# Fitting a nanobody to a charged helix

How can a binder cover a hydrophobic patch while accommodating charges of both signs beside it? That is the problem posed by a DUF721 domain-containing protein from Endomicrobiia, where a helix displays phenylalanine and valine among glutamates and an arginine.

Target sequence: MSWTRSKEIISLLKNRLGLNEDFFAVRKIWEKEIGIDSIEISGYKSGTIFAQTESSAASFELTVRKEEIIKKLNQYIGNSKIKNIKVKIK

Starting nanobody: EVQLVESGGGLVQAGESLRLSCAASGSISNIKTMGWYRQPPGKQREGVAAILKDGRLIYAESVKGRFAISKANAKNTVYLQMNSLRPEDTAVYYCKVVDRGTGYWGQGTQVTVSS

A model of the two together, with the target as the first chain:
């Protein structure tokens, strides 16, 4: 398998899992600017951020701040691709 | 830096009411959200009620219809009216505000509801 073909296969797998370049950009901005402790960003696909937490308080805060956070993230990304955030308490 | 002071906690009987206050002071420039959280004994902290910047109110299901959040903008103060209190409402109650993306917490006020 050539280097280029292996990189393409990895990229396709990452996209299917919501682990593409947009996901990593979103996660980086989230960690830097949003500051909700105990939330792990687990994916990004079709305009939806997927988040997980063990904290009911963090889940509540995310729900309270959902629209603010989406607006802020889209401002940093320079577009309006992010539409929603779904949070699961694990 | 924002500093928060909660007050109004105490010991009450089931069915009674309490009103909590949270006064914000310091370098306040752009508070987007004010809210209340609580930590019951031996349990993790949970959200109770919040006021969004646009005035919308959000409540945890367990307190809907019994608790009411409000604010006095001129005093940078948020209130939590807690009616029909139950023993399971026993917790340390914390005020939180978000200013410029940073969350600030109060030190907490104890609420104890005996049966």
């Amino acid at each position: 398998m050539s280097w280029t073909r292996s990189k393409e296969i990895i990229s396709l797998l990452k996209n299917r899992l919501g682990l593409n370049e947009d996901f990593f950009a979103v996660r980086k901005i989230w960690e830097k600017e949003i500051g909700i402790d105990s939330i792990e960003i687990s994916g990004y696909k079709s305009g939806t951020i997927f988040a997980q937490t063990e904290s009911s308080a963090a889940s509540f805060e995310l729900t309270v701040r959902k629209e603010e956070i989406i607006k802020k993230l889209n401002q940093y990304i320079g577009n309006s691709k992010i539409k929603n955030i779904k949070v699961k308490i694990k | 830096e924002v500093q928060l002071v909660e007050s109004g906690g105490g010991l009450v009987q089931a069915g009674e009411s309490l009103r909590l206050s949270c006064a914000a002071s310091g370098s306040i420039s752009n508070i987007k959200t004010m809210g209340w959280y609580r930590q019951p004994p031996g349990k993790q902290r949970e959200g109770v009620a919040a006021i969004l910047k646009d005035g919308r109110l959000i409540y945890a299901e367990s307190v809907k219809g019994r608790f009411a959040i409000s604010k006095a903008n001129a005093k940078n103060t948020v209130y939590l009216q807690m009616n029909s209190l139950r023993p399971e409402d026993t917790a340390v109650y914390y005020c939180k505000v978000v200013d410029r993306g940073t969350g600030y917490w109060g030190q907490g006020t104890q609420v104890t509801v005996s049966s």

All structures and outcomes here come from computed predictions of the interface, not from measurements. Numbering runs sequentially along each chain rather than following an antibody scheme. Mutations are always in the binder, and each mutant is compared with its parent, the best design so far.

## 1. Thr33Arg, Ile58Phe

Problem: Thr33 in CDR1 rests on target Val64, and Ile58 in CDR2 on target Phe60 and Val64. What do larger side chains do?

Solution: The mutant scores far above the start and becomes the parent. Arg33 forms salt bridges with target Glu61 and Glu68, though it lies against positive Arg65, and Phe58 covers target Val64. Either mutation could be responsible.

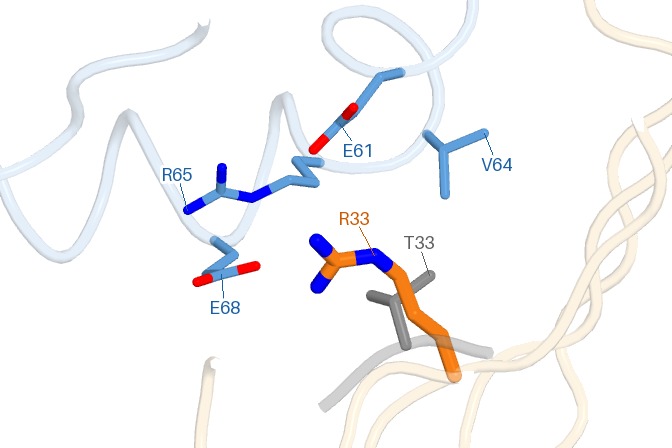
Thr33Arg, with the old side chain gray, the new one orange, and target Glu61, Val64, Arg65 and Glu68 blue. Dashes in these pictures mark polar contacts in a single prediction; some don't hold up in repeat predictions, and the text doesn't count them.

## 2. Arg33Gln, Ala50Ile

Problem: Arg33 pairs with target glutamates, while Ala50 sits against target Phe60 and Val64. How do glutamine and isoleucine compare?

Solution: The modelled interface deteriorates sharply. Gln33 hydrogen-bonds to target Glu61 and Arg65, and Ile50 adds contact with Glu61, but binder Tyr37 leaves target Phe60. Bulk at position 50 may disturb neighboring packing.

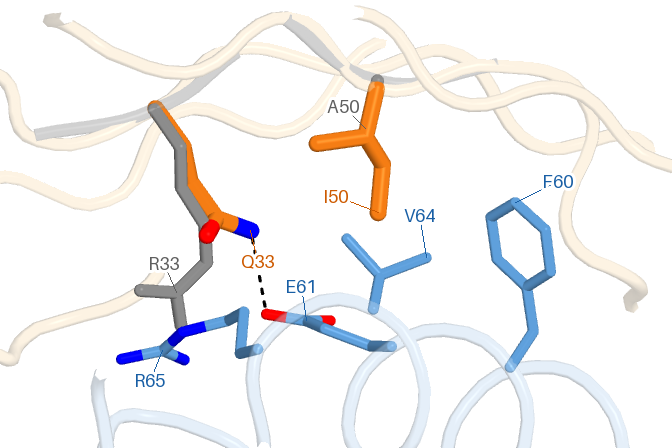
Arg33Gln and Ala50Ile near target Phe60, Glu61, Val64 and Arg65, with the parent laid onto the new pose.

## 3. Arg33Ser, Lys96Phe

Problem: Arg33 and CDR3's Lys96 both pair with target Glu61. What happens when both become neutral?

Solution: Predicted binding is far worse, and no reliable pose emerges. Leaving that glutamate without a positive partner is a plausible cause.

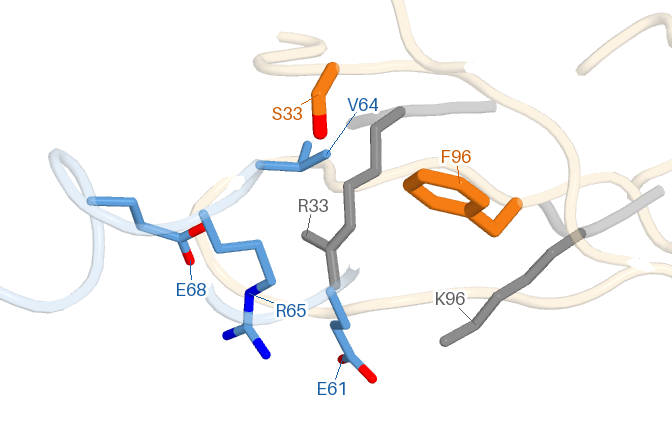
Arg33Ser and Lys96Phe beside target Glu61, Val64, Arg65 and Glu68.

## 4. Arg33Pro, Leu52Ile, Arg56Gln, Phe58Leu

Problem: Arg33 bridges target Glu61 and Glu68, Arg56 pairs with target Glu67, and Leu52 and Phe58 meet target Val64. What if all four change?

Solution: The combination is computed to be strongly unfavorable. With no dependable pose, lost charges, altered packing and proline's backbone constraint all remain suspects.

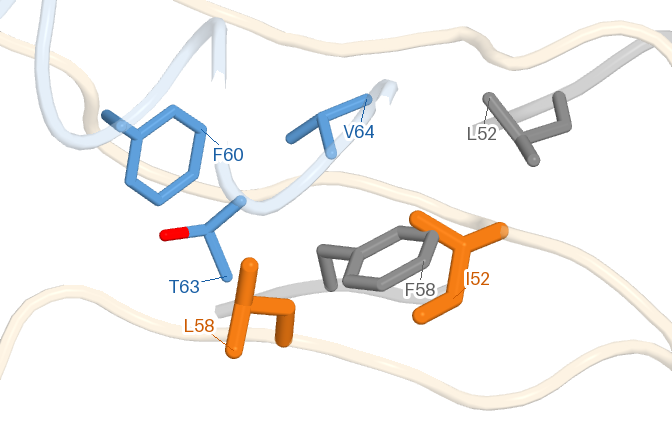
Phe58Leu and Leu52Ile near target Phe60, Thr63 and Val64.

## 5. Arg33Ser, Arg56Lys

Problem: Both arginines form salt bridges to target glutamates. What follows from serine at 33 and lysine at 56?

Solution: The mutant scores about level with the parent, which stays. Lys56 still pairs with target Glu67, Ser33 only grazes target Val64, and the binder's framework gains hydrogen bonds to target Ser56. Arg33's bridges seem dispensable, perhaps offset by repulsion from target Arg65.

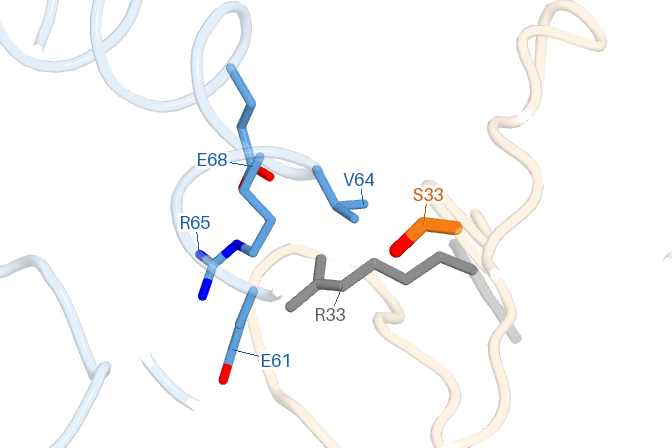
Arg33Ser facing target Glu61, Val64, Arg65 and Glu68.

## 6. Leu52Thr, Arg56Lys, Leu57Lys, Thr102Gly

Problem: Leu52 brushes target Val64 and Arg56 pairs with target Glu67, while Leu57 and Thr102 make no lasting contact. How does this set fare?

Solution: Predicted binding is essentially unchanged, and the parent stays. Thr52 and Lys56 reproduce the old contacts and the other two remain unengaged, which probably explains the tie.

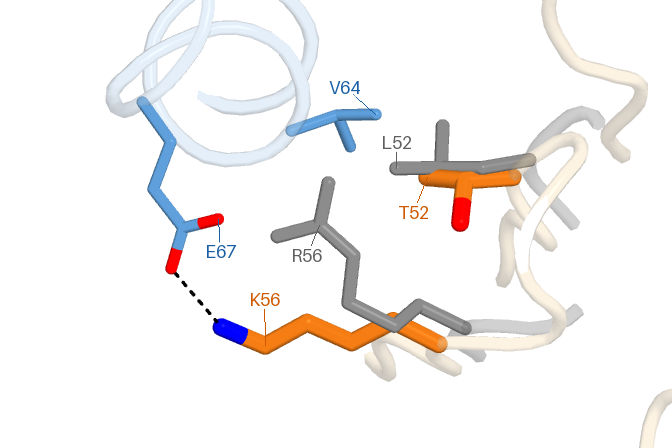
Arg56Lys and Leu52Thr beside target Val64 and Glu67.

## 7. Arg56Tyr, Phe58Trp

Problem: Arg56 reaches target Glu67, and Phe58 lies on target Val64. What do large aromatics do here?

Solution: The mutant scores far below the parent and cannot be placed with confidence. Tryptophan may be too large, or tyrosine ill-suited beside the glutamate.

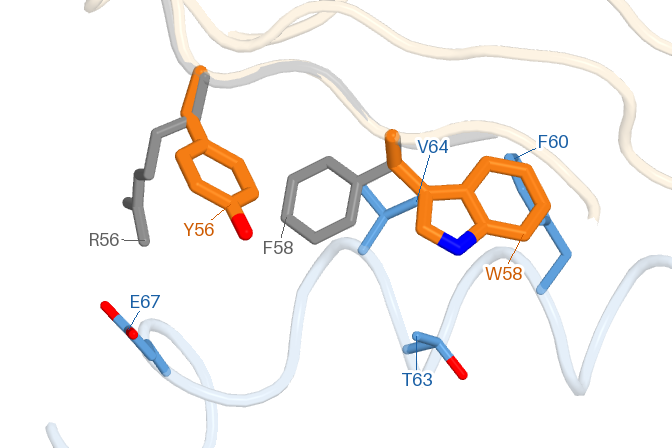
Phe58Trp and Arg56Tyr laid onto the parent's pose, near target Phe60, Thr63, Val64 and Glu67.

## 8. Arg33Ser, Phe58Ile

Problem: Serine again replaces the salt-bridging Arg33, while Phe58, on target Val64, reverts to isoleucine. What results?

Solution: This mutant is predicted to bind worse. Ile58 touches target Phe60, Thr63 and Val64, but binder Asp54 approaches the like-charged target Glu67. Since mutant 5 tolerates Ser33, losing the ring is the likelier cause.

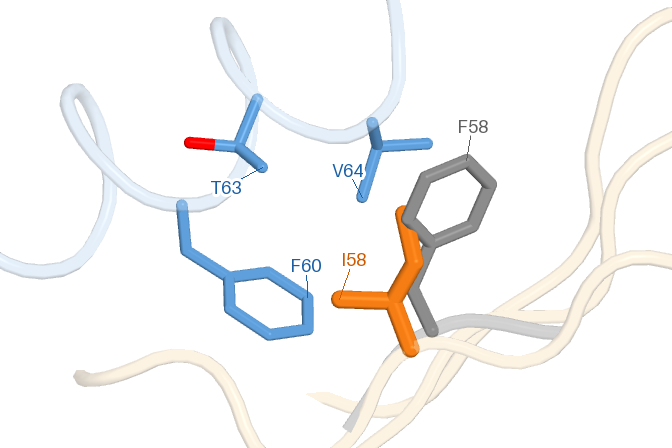
Phe58Ile against target Phe60, Thr63 and Val64.

## 9. Arg33Trp, Ala50Met

Problem: Arg33 sits among target charges, and Ala50 against target Phe60 and Val64. How do big hydrophobic replacements fare?

Solution: They are computed to be unfavorable. Both contact target Glu61 and Arg65, yet binder Tyr37 loses target Phe60, as in mutant 2. Crowding at position 50 again seems possible.

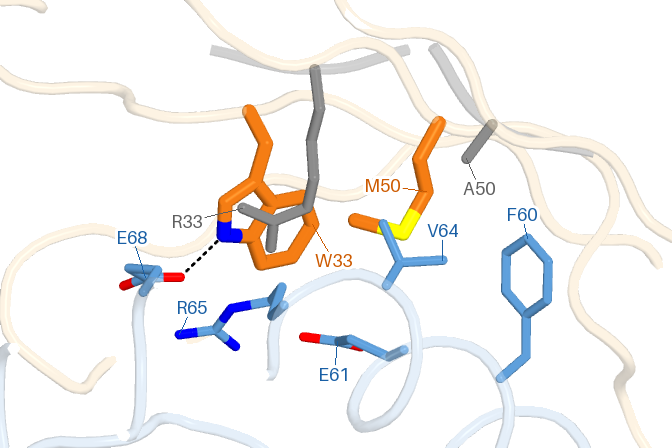
Arg33Trp and Ala50Met near target Phe60, Glu61, Val64, Arg65 and Glu68.

## 10. Leu52Ile, Phe58Val, Tyr59Phe, Lys96Leu

Problem: Leu52 and Phe58 meet target Val64, Tyr59 skims target Phe60, and Lys96 pairs with target Glu61. What does an entirely nonpolar set do?

Solution: The modelled interface deteriorates greatly, leaving no trustworthy pose. Losing the ring at 58, the charge at 96, or both may explain it.

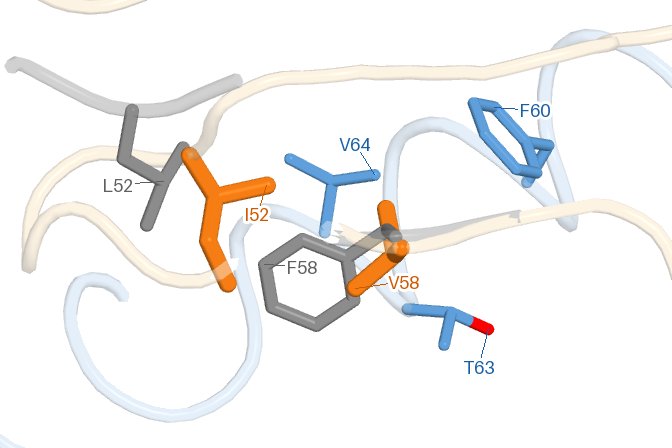
Phe58Val and Leu52Ile laid onto the parent's pose, near target Phe60, Thr63 and Val64.

## 11. Leu52Gln, Arg56Ala, Phe58Met, Lys96Tyr

Problem: Leu52 and Phe58 face target Val64, while Arg56 and Lys96 pair with target Glu67 and Glu61. Where do these replacements land?

Solution: They score far below the parent. The pose is uncertain, and although Phe58 and Lys96 are again both gone, no single mutation can be blamed.

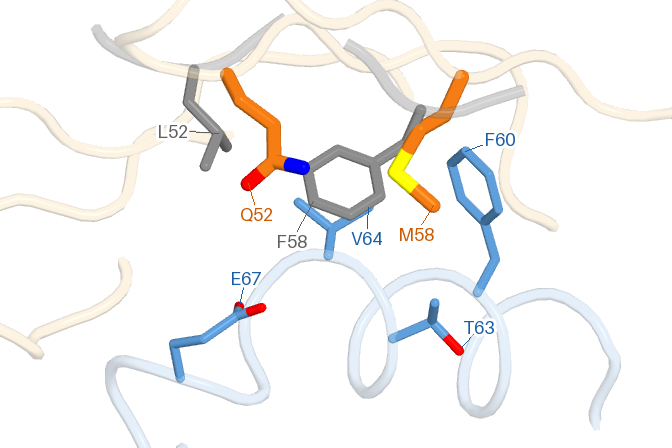
Phe58Met and Leu52Gln beside target Phe60, Thr63, Val64 and Glu67.

## 12. Leu52Pro, Phe58His

Problem: Leu52 grazes target Val64, and Phe58 rests on it. What about proline and a polar ring?

Solution: Predicted binding is worse. Both new residues contact target Val64, but binder Asp54 nears target Glu67. Histidine may cover the patch less well, or proline may distort CDR2.

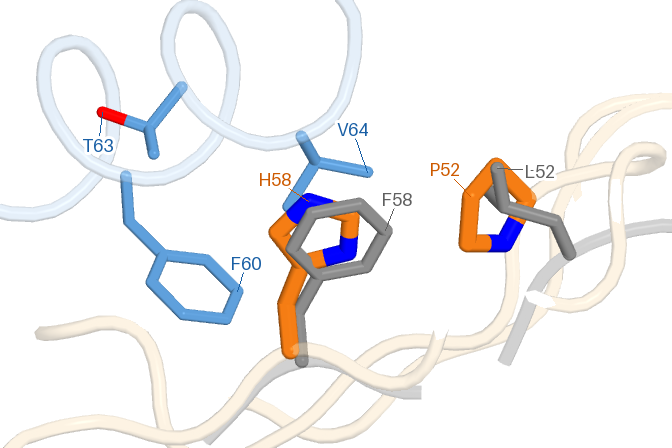
Phe58His and Leu52Pro near target Phe60, Thr63 and Val64.

## 13. Lys32Leu, Arg33Ser

Problem: Lys32 has no stable partner, whereas Arg33 bridges target Glu61 and Glu68. What if CDR1 gives up both charges?

Solution: The modelled interface improves, and this mutant becomes the parent. Leu32 lies against target Glu68, and binder Tyr37, Arg45 and Leu52 gain packing. Ser33 brings no evident gain in earlier mutants, so leucine probably helps, perhaps by covering the glutamate's nonpolar stem.

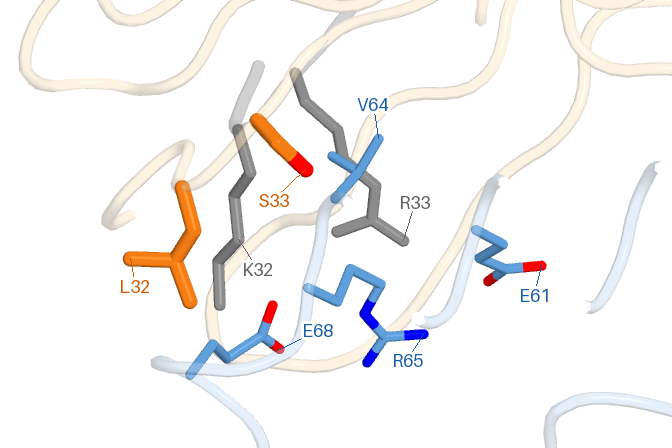
Arg33Ser and Lys32Leu facing target Glu61, Val64, Arg65 and Glu68.

## 14. Leu32Phe, Phe58Leu

Problem: Leu32 touches target Glu68, and Phe58 now spans target Phe60, Thr63 and Val64. What if they trade side chains?

Solution: The swap is computed to be highly unfavorable. Those contacts persist and Phe32 adds target Arg65, but binder Gln44 loses its hydrogen bonds to the target backbone, and binder Asp54 nears target Glu67. The nanobody may sit differently without the ring at 58.

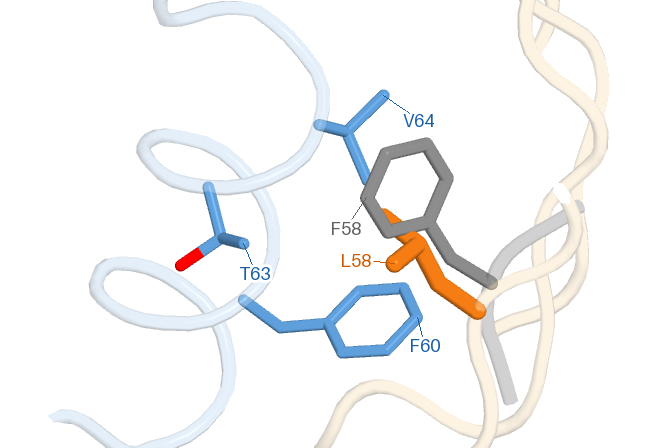
Phe58Leu against target Phe60, Thr63 and Val64.

## 15. Arg56Asn, Lys96Leu

Problem: Arg56 pairs with target Glu67, and Lys96 with target Glu61. How do neutral residues compare?

Solution: The mutant is predicted to bind far worse and has no convincing pose. Every mutant lacking Lys96 shares this fate, suggesting that its salt bridge matters, though it is never changed alone.

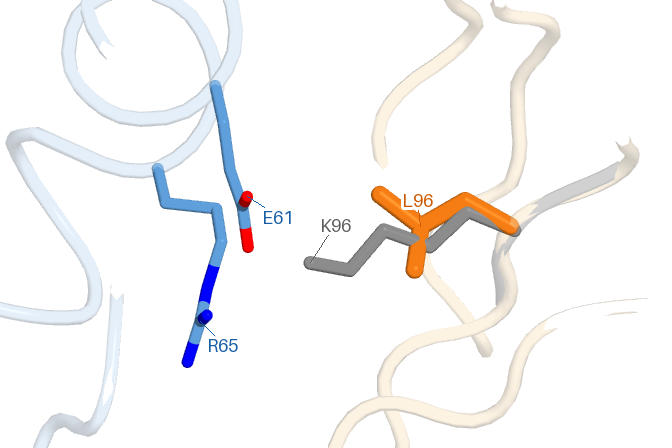
Lys96Leu laid onto the parent's pose, beside target Glu61 and Arg65.

## 16. Val98Glu, Gly101Asp

Problem: Val98 leans on target Arg65, which also hydrogen-bonds to the backbone of binder Gly101. What do acids do near this arginine?

Solution: They score far below the parent, with no reliable pose. Nearby target glutamates may repel them more than the arginine attracts them.

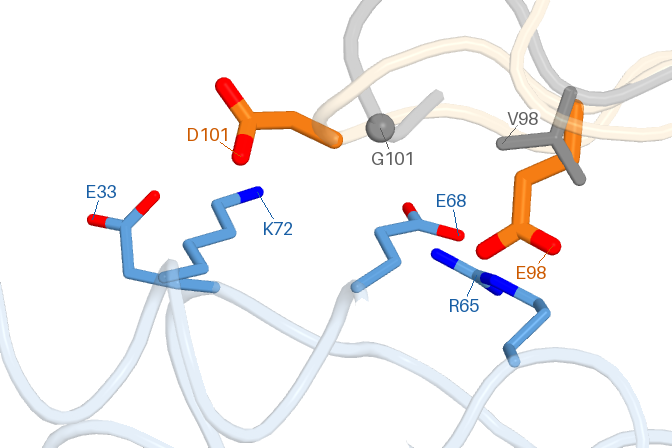
Val98Glu and Gly101Asp laid onto the parent's pose, near target Glu33, Arg65, Glu68 and Lys72.

## 17. Leu52Thr, Arg56His, Val98Gln, Thr102Gly

Problem: Leu52, Arg56 and Val98 contact target Val64, Glu67 and Arg65 respectively, while Thr102 has no steady partner. What does this combination do?

Solution: It is computed to be favorable and becomes the parent. Gln98 stays against target Arg65, Thr52 and His56 make only glancing contact, and the salt bridge to target Glu67 disappears. The contacts do not explain the gain.

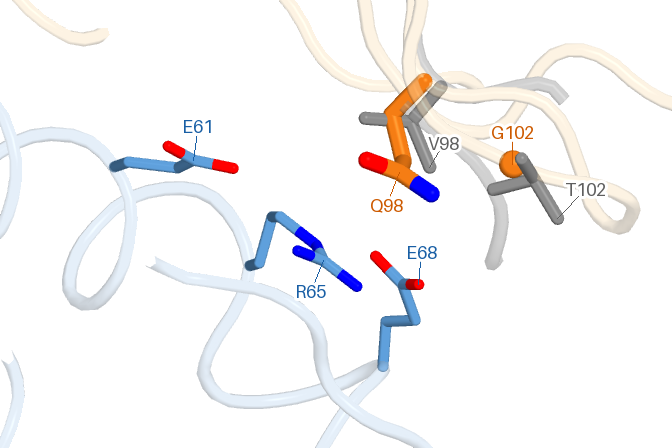
Val98Gln and Thr102Gly near target Glu61, Arg65 and Glu68.

## 18. Asp54Ser, Gly55Asp, His56Lys, Gly101Arg

Problem: Asp54 and His56 lie near target Glu67, and neither glycine holds a contact. What comes of rearranging the charges?

Solution: The mutant scores about even, so the parent stays. The repulsion from Asp54 vanishes and Lys56 pairs with target Glu67, suggesting that charge pairing there is worth little.

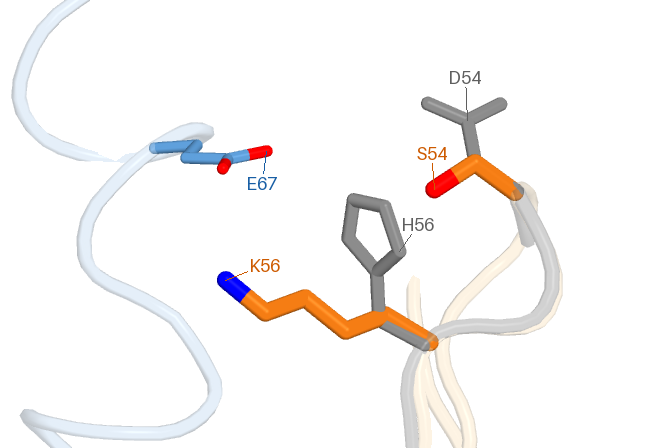
His56Lys and Asp54Ser beside target Glu67.

## 19. His56Lys, Phe58Tyr

Problem: His56 skims target Glu67, and Phe58 covers target Phe60, Thr63 and Val64. What do an added charge and a hydroxyl do?

Solution: Predicted binding is about the same, and the parent is kept. Lys56 restores the salt bridge, and Tyr58 covers the same patch, probably because it retains the six-membered ring.

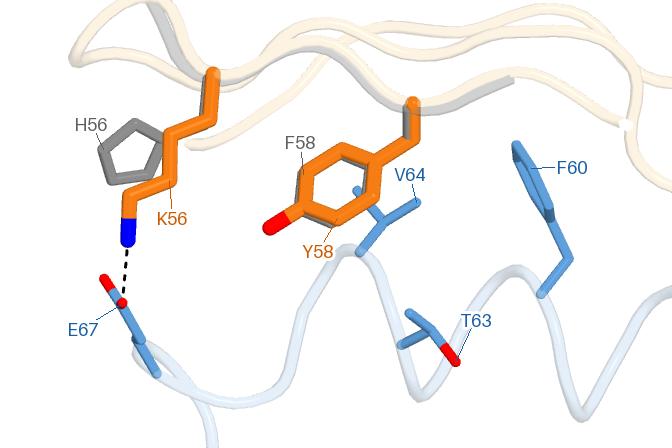
Phe58Tyr and His56Lys near target Phe60, Thr63, Val64 and Glu67.

## What this target wants

The best design is mutant 17, which scores far above the start and has a confidently predicted interface. It carries Lys32Leu, Thr33Ser, Leu52Thr, Arg56His, Ile58Phe, Val98Gln and Thr102Gly.

Final sequence: EVQLVESGGGLVQAGESLRLSCAASGSISNILSMGWYRQPPGKQREGVAAITKDGHLFYAESVKGRFAISKANAKNTVYLQMNSLRPEDTAVYYCKVQDRGGGYWGQGTQVTVSS

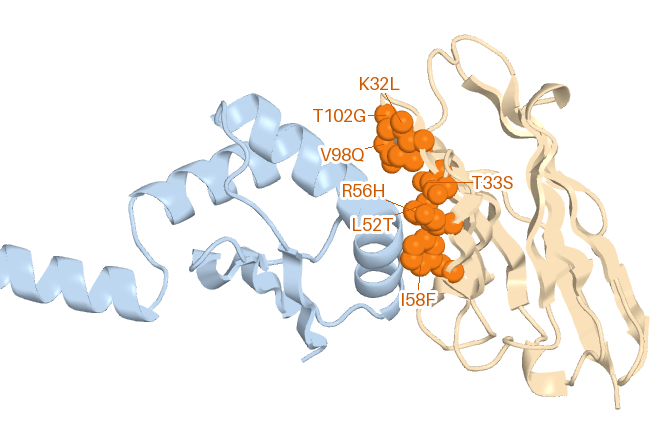
The final complex, with the target pale blue, the binder pale orange and side chains that differ from the start as orange spheres.

Because the mutations come in groups, preferences at single positions are inferences. The predictions favor phenylalanine or tyrosine at binder position 58, over target Phe60, Thr63 and Val64, with a small alanine at binder position 50. They also favor binder Lys96 paired with target Glu61, Leu32 against target Glu68, and a neutral residue at 98 against target Arg65. The binder's framework residues Tyr37, Gln44 and Arg45 complete the interface but are never varied.

Salt bridges from binder positions 33 and 56 appear optional, with serine and histidine serving there. The predictions disfavor combinations that remove Lys96, enlarge Ala50, put acids at 98 and 101, or replace Phe58 with a nonaromatic residue, histidine or tryptophan.